# Fitting a minibinder to a type III secretion chaperone

A methionine lies midway along a helix of the target, a type III secretion system chaperone from a Parachlamydiaceae bacterium. That helix and the neighbouring strands and loops form the site for an 80-residue minibinder. All structures and changes in binding described here are a computer model's predictions about the interface, not measurements.

Target sequence: MLEKLIENLIPDMELGNTKLASEVPGTYAIPLDDGLTVLISEIPNGISLKCSVAPYPKVHEEIFSTQAMLGNLFGQGTRGATLGLSNDGNTLTLTQIIDYNIDYKEFKELLEDFINAVDFWRDEALNHK

Starting binder: SKRFAEIIKKLAELFEKYAPDKPEIIEEFKEVFRKAEEGLHGYYSENEVKMEFYKVFRKWLESGGKLSKEMLKEIFEIFQ

A model of the two together, with the target as the first chain:
Amino acid sequence: MLEKLIENLIPDMELGNTKLASEVPGTYAIPLDDGLTVLISEIPNGISLKCSVAPYPKVHEEIFSTQAMLGNLFGQGTRGATLGLSNDGNTLTLTQIIDYNIDYKEFKELLEDFINAVDFWRDEALNHK
Amino acid sequence: SKRFAEIIKKLAELFEKYAPDKPEIIEEFKEVFRKAEEGLHGYYSENEVKMEFYKVFRKWLESGGKLSKEMLKEIFEIFQ
């Protein structure tokens, strides 16, 4: 149950007094230090993690697109998440689906890995020349 | 794994769709998929297949191939 996982997460990430519940039922918004937000949602087959990581690079876009495709193929910097693109094509995303029963210890480790993947790919996108 | 082989299959099909005028490179992508299928039986590691895919992808780029935004969206959907 995602609600119980989120309840345990609050003290470990020092999120007390932070309003994590979103207006969308079953979706929680976890703030990151750099102003990004990880959306954690219940879905029919499990839990979804999603983050809008950075604006998609416009300079040497084909080179960055190659890096992103290879990142998904080789698992480089993604830590089990998947790089994606927003519907309008302007935002790099990361998504991870948890389709099994996960305990809190594993959930927290997975979330930390997801946040590290967000940080890695945000740096790649923002520093792309 | 079966998911990895399916990803390679869909990628090979996508390159055939977007590069129909490069039959030799398309055949090389199909061969990468055959190696991915053989990897399900232990003949090739996933890393070996990934490196073969990379080599063919590089050939495609050097031959004038381009990753359009439309193609990239389809690529990302394959990994979802």
């Amino acid at each position: 149950m995602l609600e119980k996982l989120i309840e345990n997460l609050i003290p470990d990430m020092e999120l007390g007094n932070t309003k994590l519940a979103s207006e969308v039922p079953g979706t929680y918004a976890i703030p990151l230090d750099d102003g990004l937000t990880v959306l954690i949602s219940e879905i029919p087959n499990g839990i979804s993690l999603k983050c809008s990581v950075a604006p998609y690079p416009k300079v040497h876009e084909e080179i960055f697109s190659t890096q992103a495709m290879l990142g998904n193929l080789f698992g480089q910097g993604t830590r089990g998440a998947t790089l994606g693109l927003s519907n309008d094509g302007n935002t790099l995303t990361l998504t991870q689906i948890i389709d099994y029963n996960i305990d809190y210890k594993e959930f927290k480790e997975l979330l930390e890995d997801f946040i590290n993947a967000v940080d890695f790919w945000r740096d790649e996108a923002l520093n792309h020349k | 794994s079966k998911r990895f082989a399916e990803i390679i299959k869909k990628l090979a099909e996508l390159f055939e769709k977007y590069a129909p005028d490069k039959p030799e490179i398309i055949e090389e992508f199909k061969e990468v998929f055959r190696k991915a299928e053989e990897g399900l039986h232990g003949y090739y590691s996933e890393n070996e297949v990934k490196m073969e895919f990379y080599k063919v992808f590089r050939k495609w780029l050097e031959s004038g191939g381009k990753l359009s935004k439309e193609m990239l969206k389809e690529i990302f959907e394959i990994f979802q």

The binder's third and fourth helices face the site, where that methionine is the target's M69. Each round edits the working design, meaning the best binder so far, and is judged against it. Edited residues always belong to the binder.

## Round 1

What does F57→Y, in the third helix, do?

It outperforms the starting binder in silico. Like phenylalanine, tyrosine rests against the target's T66 and M69, but it also hydrogen-bonds to T66. Adding a polar partner while keeping the ring probably explains the gain. The binder's F53 now reaches M69 too, and Y57 enters the working design.

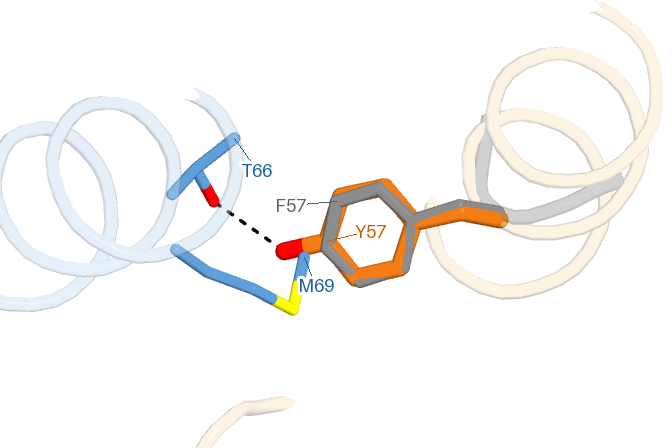
F57→Y beside the target's T66 and M69, with the old side chain gray, the new one orange and target residues blue. Dashes in these pictures mark polar contacts in a single prediction; a bond that most other predictions lack is treated as absent in the text.

## Round 2

How does Y57→S fare at the same position?

In silico, it underperforms by a wide margin. The binder adopts a different pose, in which serine only grazes the target's L70. Tyrosine's contacts with T66 and M69 are gone, suggesting that a hydroxyl needs the ring's reach and bulk here. Y57 stays.

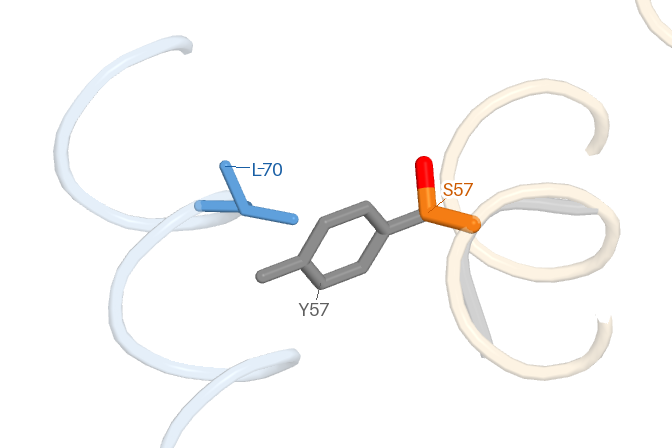
Y57→S near the target's L70, with the old binder laid onto the new pose.

## Round 3

What follows from F53→L, a turn earlier in that helix?

The variant badly underperforms in silico. Phenylalanine spans the target's M69 and L73, whereas leucine keeps only L73. Both are hydrophobic, so the ring's size and shape probably matter. The working design keeps F53.

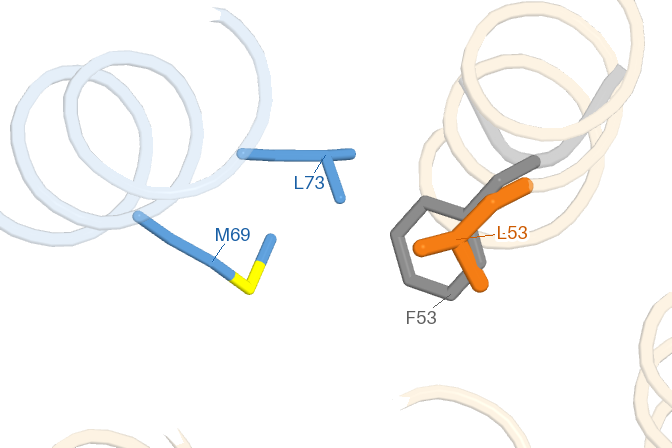
F53→L with the target's M69 and L73.

## Round 4

What happens when Y57→M is paired with L67→F, in the loop before the fourth helix?

The pair underperforms in silico. F67 extends the leucine's contact with the target's S65 to E62 and M69. However, M57 holds M69 while losing T66, and the binder's K69 loses its salt bridge to the target's E61. These losses may outweigh the added packing, and neither edit is kept.

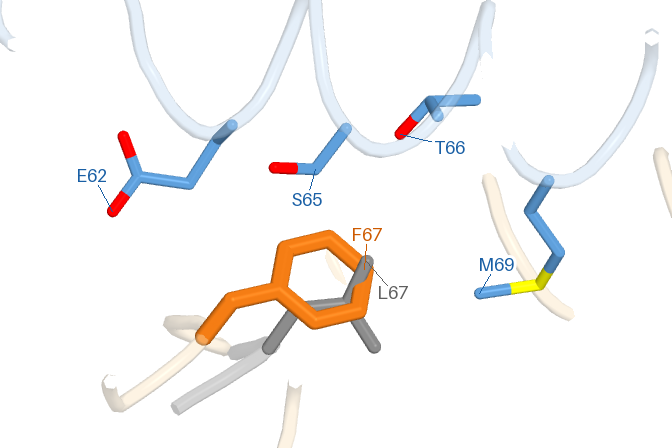
L67→F among the target's E62, S65, T66 and M69.

## Round 5

How does the binder respond to F4→I in the first helix and L61→Q in the third?

It outperforms the working design in silico. Position 4 only brushes the target's L73, before and after. L61 hardly meets the target's T66, but glutamine's amide hydrogen-bonds to it. The binder's I8 and F15 also settle against the target's L73 and M69, respectively. The new bond is a plausible cause, though neither edit is tested alone. Both carry forward.

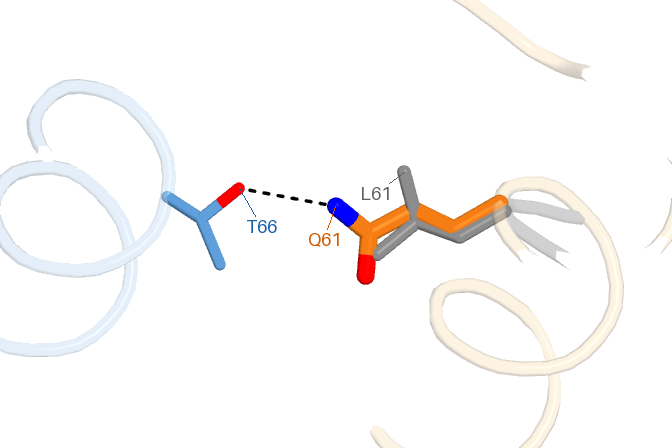
L61→Q next to the target's T66.

## Round 6

What comes of K69→R with L72→M, both in the fourth helix?

Together they outperform the working design in silico. Lysine forms a salt bridge with the target's E61 but sits near its like-charged K58. Arginine keeps the bridge without that close approach, lies against the target's Y56 and hydrogen-bonds to the backbone of G89. M72 retains the leucine's contact with the target's S65 but gives up Y56 and L85. Arginine's broad, charged tip may suit this spot, although the credit cannot be divided. Both edits are adopted.

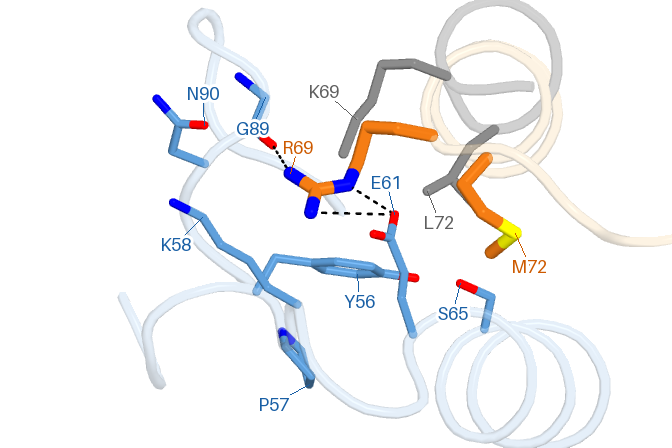
K69→R and L72→M with the target's Y56, P57, K58, E61, S65, G89 and N90.

## Round 7

Where does F15→Y, in the first helix, leave the design?

It underperforms in silico. F15 sits against the target's M69, which tyrosine scarcely reaches. The binder also loses Q61's hydrogen bond to the target's T66 and K50's contact with L73. The hydroxyl may fit poorly in this nonpolar spot, so F15 remains.

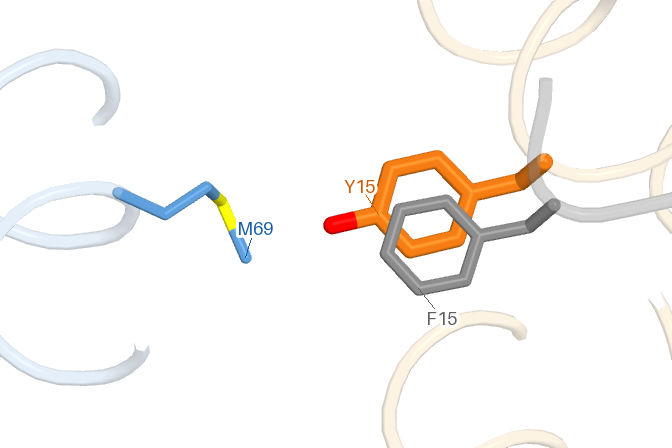
F15→Y beside the target's M69.

## Round 8

What is the effect of combining F53→Y and F76→A?

The combination underperforms severely in silico, and the model cannot place the binder reliably. In the working design, F53 covers the target's M69 and L73, while F76, in the fourth helix, nestles among Y56, A68, L83, G84 and L85. Alanine could hardly fill that space, but the hydroxyl added at 53 may also contribute. Both edits are dropped.

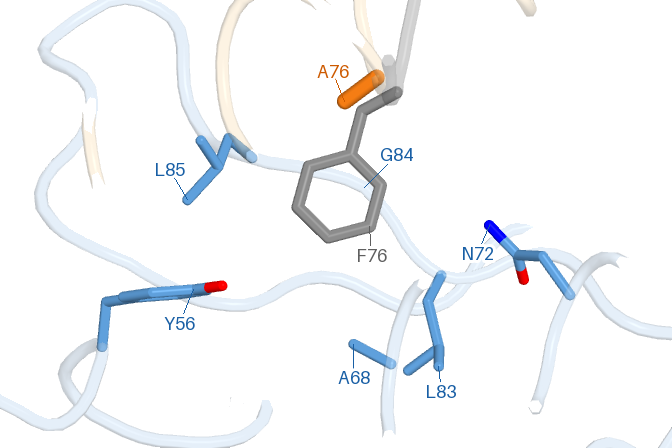
F76→A with the target's Y56, A68, N72, L83, G84 and L85, the variant laid onto the earlier design's pose.

## Round 9

How do Y57→Q and the fourth-helix edit I75→M work out?

In silico, they underperform heavily. Position 75 contacts the target's M69 either way. Q57 also touches M69 but, despite its polar tip, loses both the packing and the hydrogen bond at T66. The binder's I8 and F53 come away from the target's L73. Losing the ring is a likely factor, though M75 may share responsibility. Neither is retained.

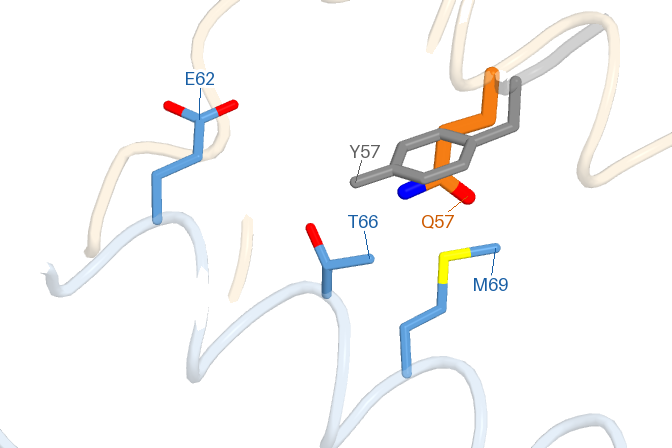
Y57→Q with the target's E62, T66 and M69.

## Round 10

What results from K50→N, in the third helix, together with F76→L?

This variant greatly underperforms in silico. K50 lies along the target's L73 and F74, whereas the shorter asparagine just skims L70 and F74. L76 keeps the target's G84 and L85 but misses Y56, A68 and L83. Both edits thin the packing, and new contacts elsewhere apparently cannot compensate. The working design stands.

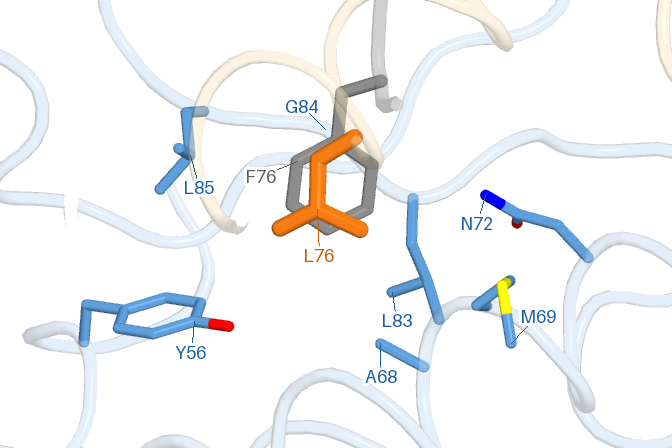
F76→L amid the target's Y56, A68, M69, N72, L83, G84 and L85.

## Round 11

What if F53→L is joined by F79→I, near the binder's C-terminus?

The result underperforms sharply in silico. L53 again misses the target's M69. F79 covers the target's N72 and L73, while isoleucine loses L73 but keeps N72, adding a hydrogen bond from its own backbone. Since F53→L alone is costly in round 3, this says little about I79. Both are discarded.

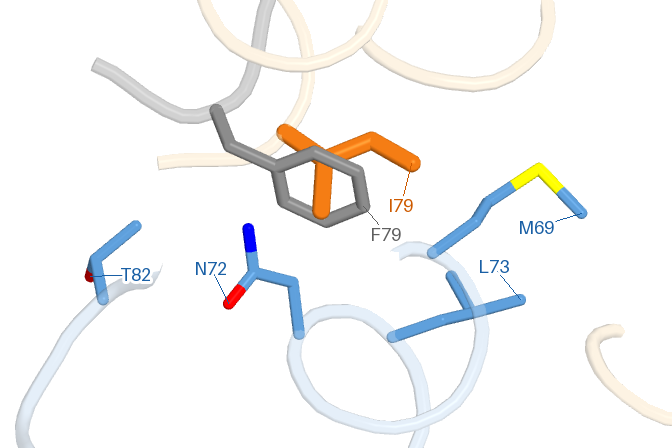
F79→I with the target's M69, N72, L73 and T82.

## Round 12

How does I75→T perform alongside F79→L?

The two underperform by a large margin in silico. T75 still meets the target's M69, and L79 still meets N72 and L73, so these contacts do not explain the drop. Smaller side chains, one now polar, may cover the surface less well, and the binder's I8 and F15 lose their target contacts. Neither edit carries forward.

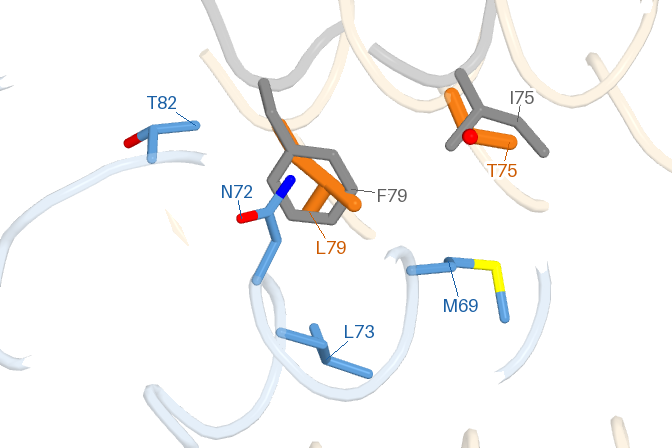
F79→L and I75→T against the target's M69, N72, L73 and T82.

## Round 13

What does M72→I do in the fourth helix?

It roughly matches the working design in silico. Isoleucine keeps the methionine's contact with the target's S65 and adds E61, while the binder's R69 slips off the target's Y56. Either hydrophobic shape seems acceptable, and M72 stays.

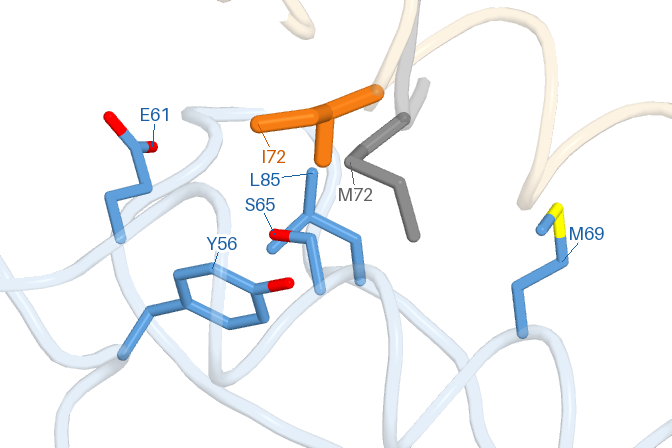
M72→I with the target's Y56, E61, S65, M69 and L85.

## Round 14

What is the outcome of R69→E plus F76→H?

They underperform drastically in silico, with no trustworthy bound arrangement. Glutamate would put a negative charge where arginine pairs with the target's E61. Histidine would bring a smaller, polar ring to phenylalanine's largely nonpolar niche by the target's A68, L83 and L85. Either could be disruptive, and both are set aside.

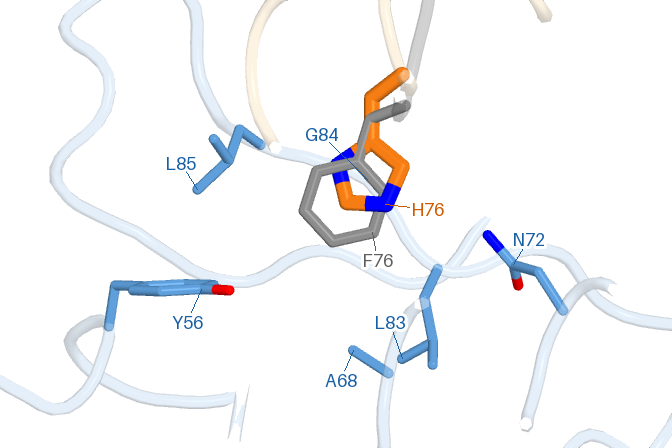
F76→H with the target's Y56, A68, N72, L83, G84 and L85, the variant laid onto the earlier design's pose.

## Round 15

How does the third helix take F53→V with Y57→L?

The edited binder underperforms in silico. V53 keeps the target's L73 but loses M69, and L57 keeps M69 but loses T66. Each seems to span less than the ring it replaces, though the contacts do not explain why the penalty is milder than for F53→L alone. Both rings stay.

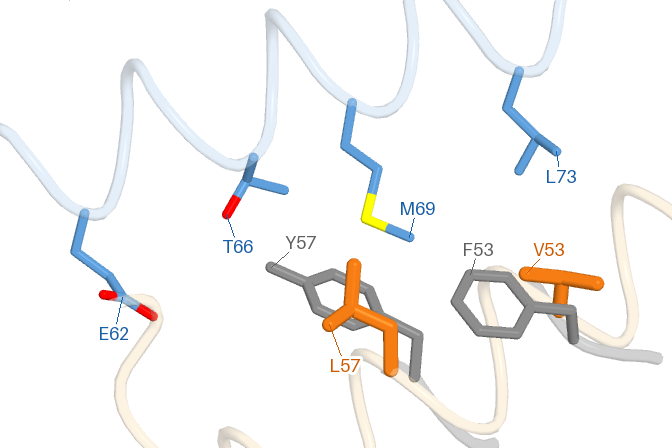
Y57→L and F53→V with the target's E62, T66, M69 and L73.

## Round 16

What about Y54→V, also in the third helix?

In silico, it performs about level with the working design. Tyrosine touches the target's L70 and F74, and valine only F74, suggesting that this contact with L70 is dispensable. With no clear gain, Y54 is kept.

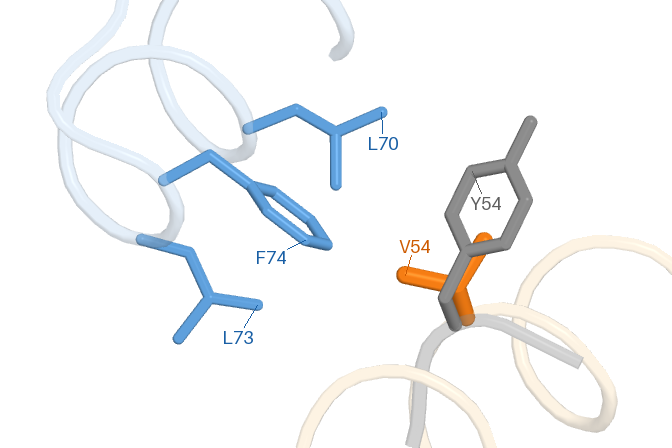
Y54→V beside the target's L70, L73 and F74.

## What the target wants from a binder

The best design comes from round 6 and carries F4→I, F57→Y, L61→Q, K69→R and L72→M. It far outperforms the starting binder in silico, with a confidently predicted interface.

Final binder: SKRIAEIIKKLAELFEKYAPDKPEIIEEFKEVFRKAEEGLHGYYSENEVKMEFYKVYRKWQESGGKLSREMMKEIFEIFQ

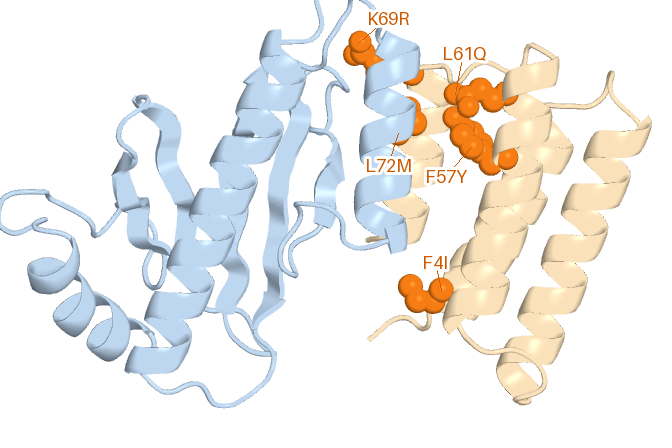
The whole final complex, with the target pale blue, the binder pale orange and side chains that differ from the start as orange spheres.

The predictions favor aromatic cover for the target's M69 and L73, with polar partners alongside. Single edits give the clearest support, pointing to binder F53 across both residues, F15 against M69, and Y57 spanning M69 and T66 while hydrogen-bonding to the threonine.

Paired edits give less certain support to binder Q61 as another partner for the target's T66, and R69 as a positive charge facing E61. They also favor F76 in the niche by the target's strands, hydrophobic bulk from I75 and F79 over its helix, and a long side chain such as K50 along L73 and F74. Binder positions 54 and 72 appear more forgiving, accepting valine and isoleucine respectively.

On these predictions, avoid shrinking the binder's rings at 53, 57, 76 and 79, adding a hydroxyl at 15, placing polar side chains at 75 or 76, or setting an acidic residue opposite the target's E61.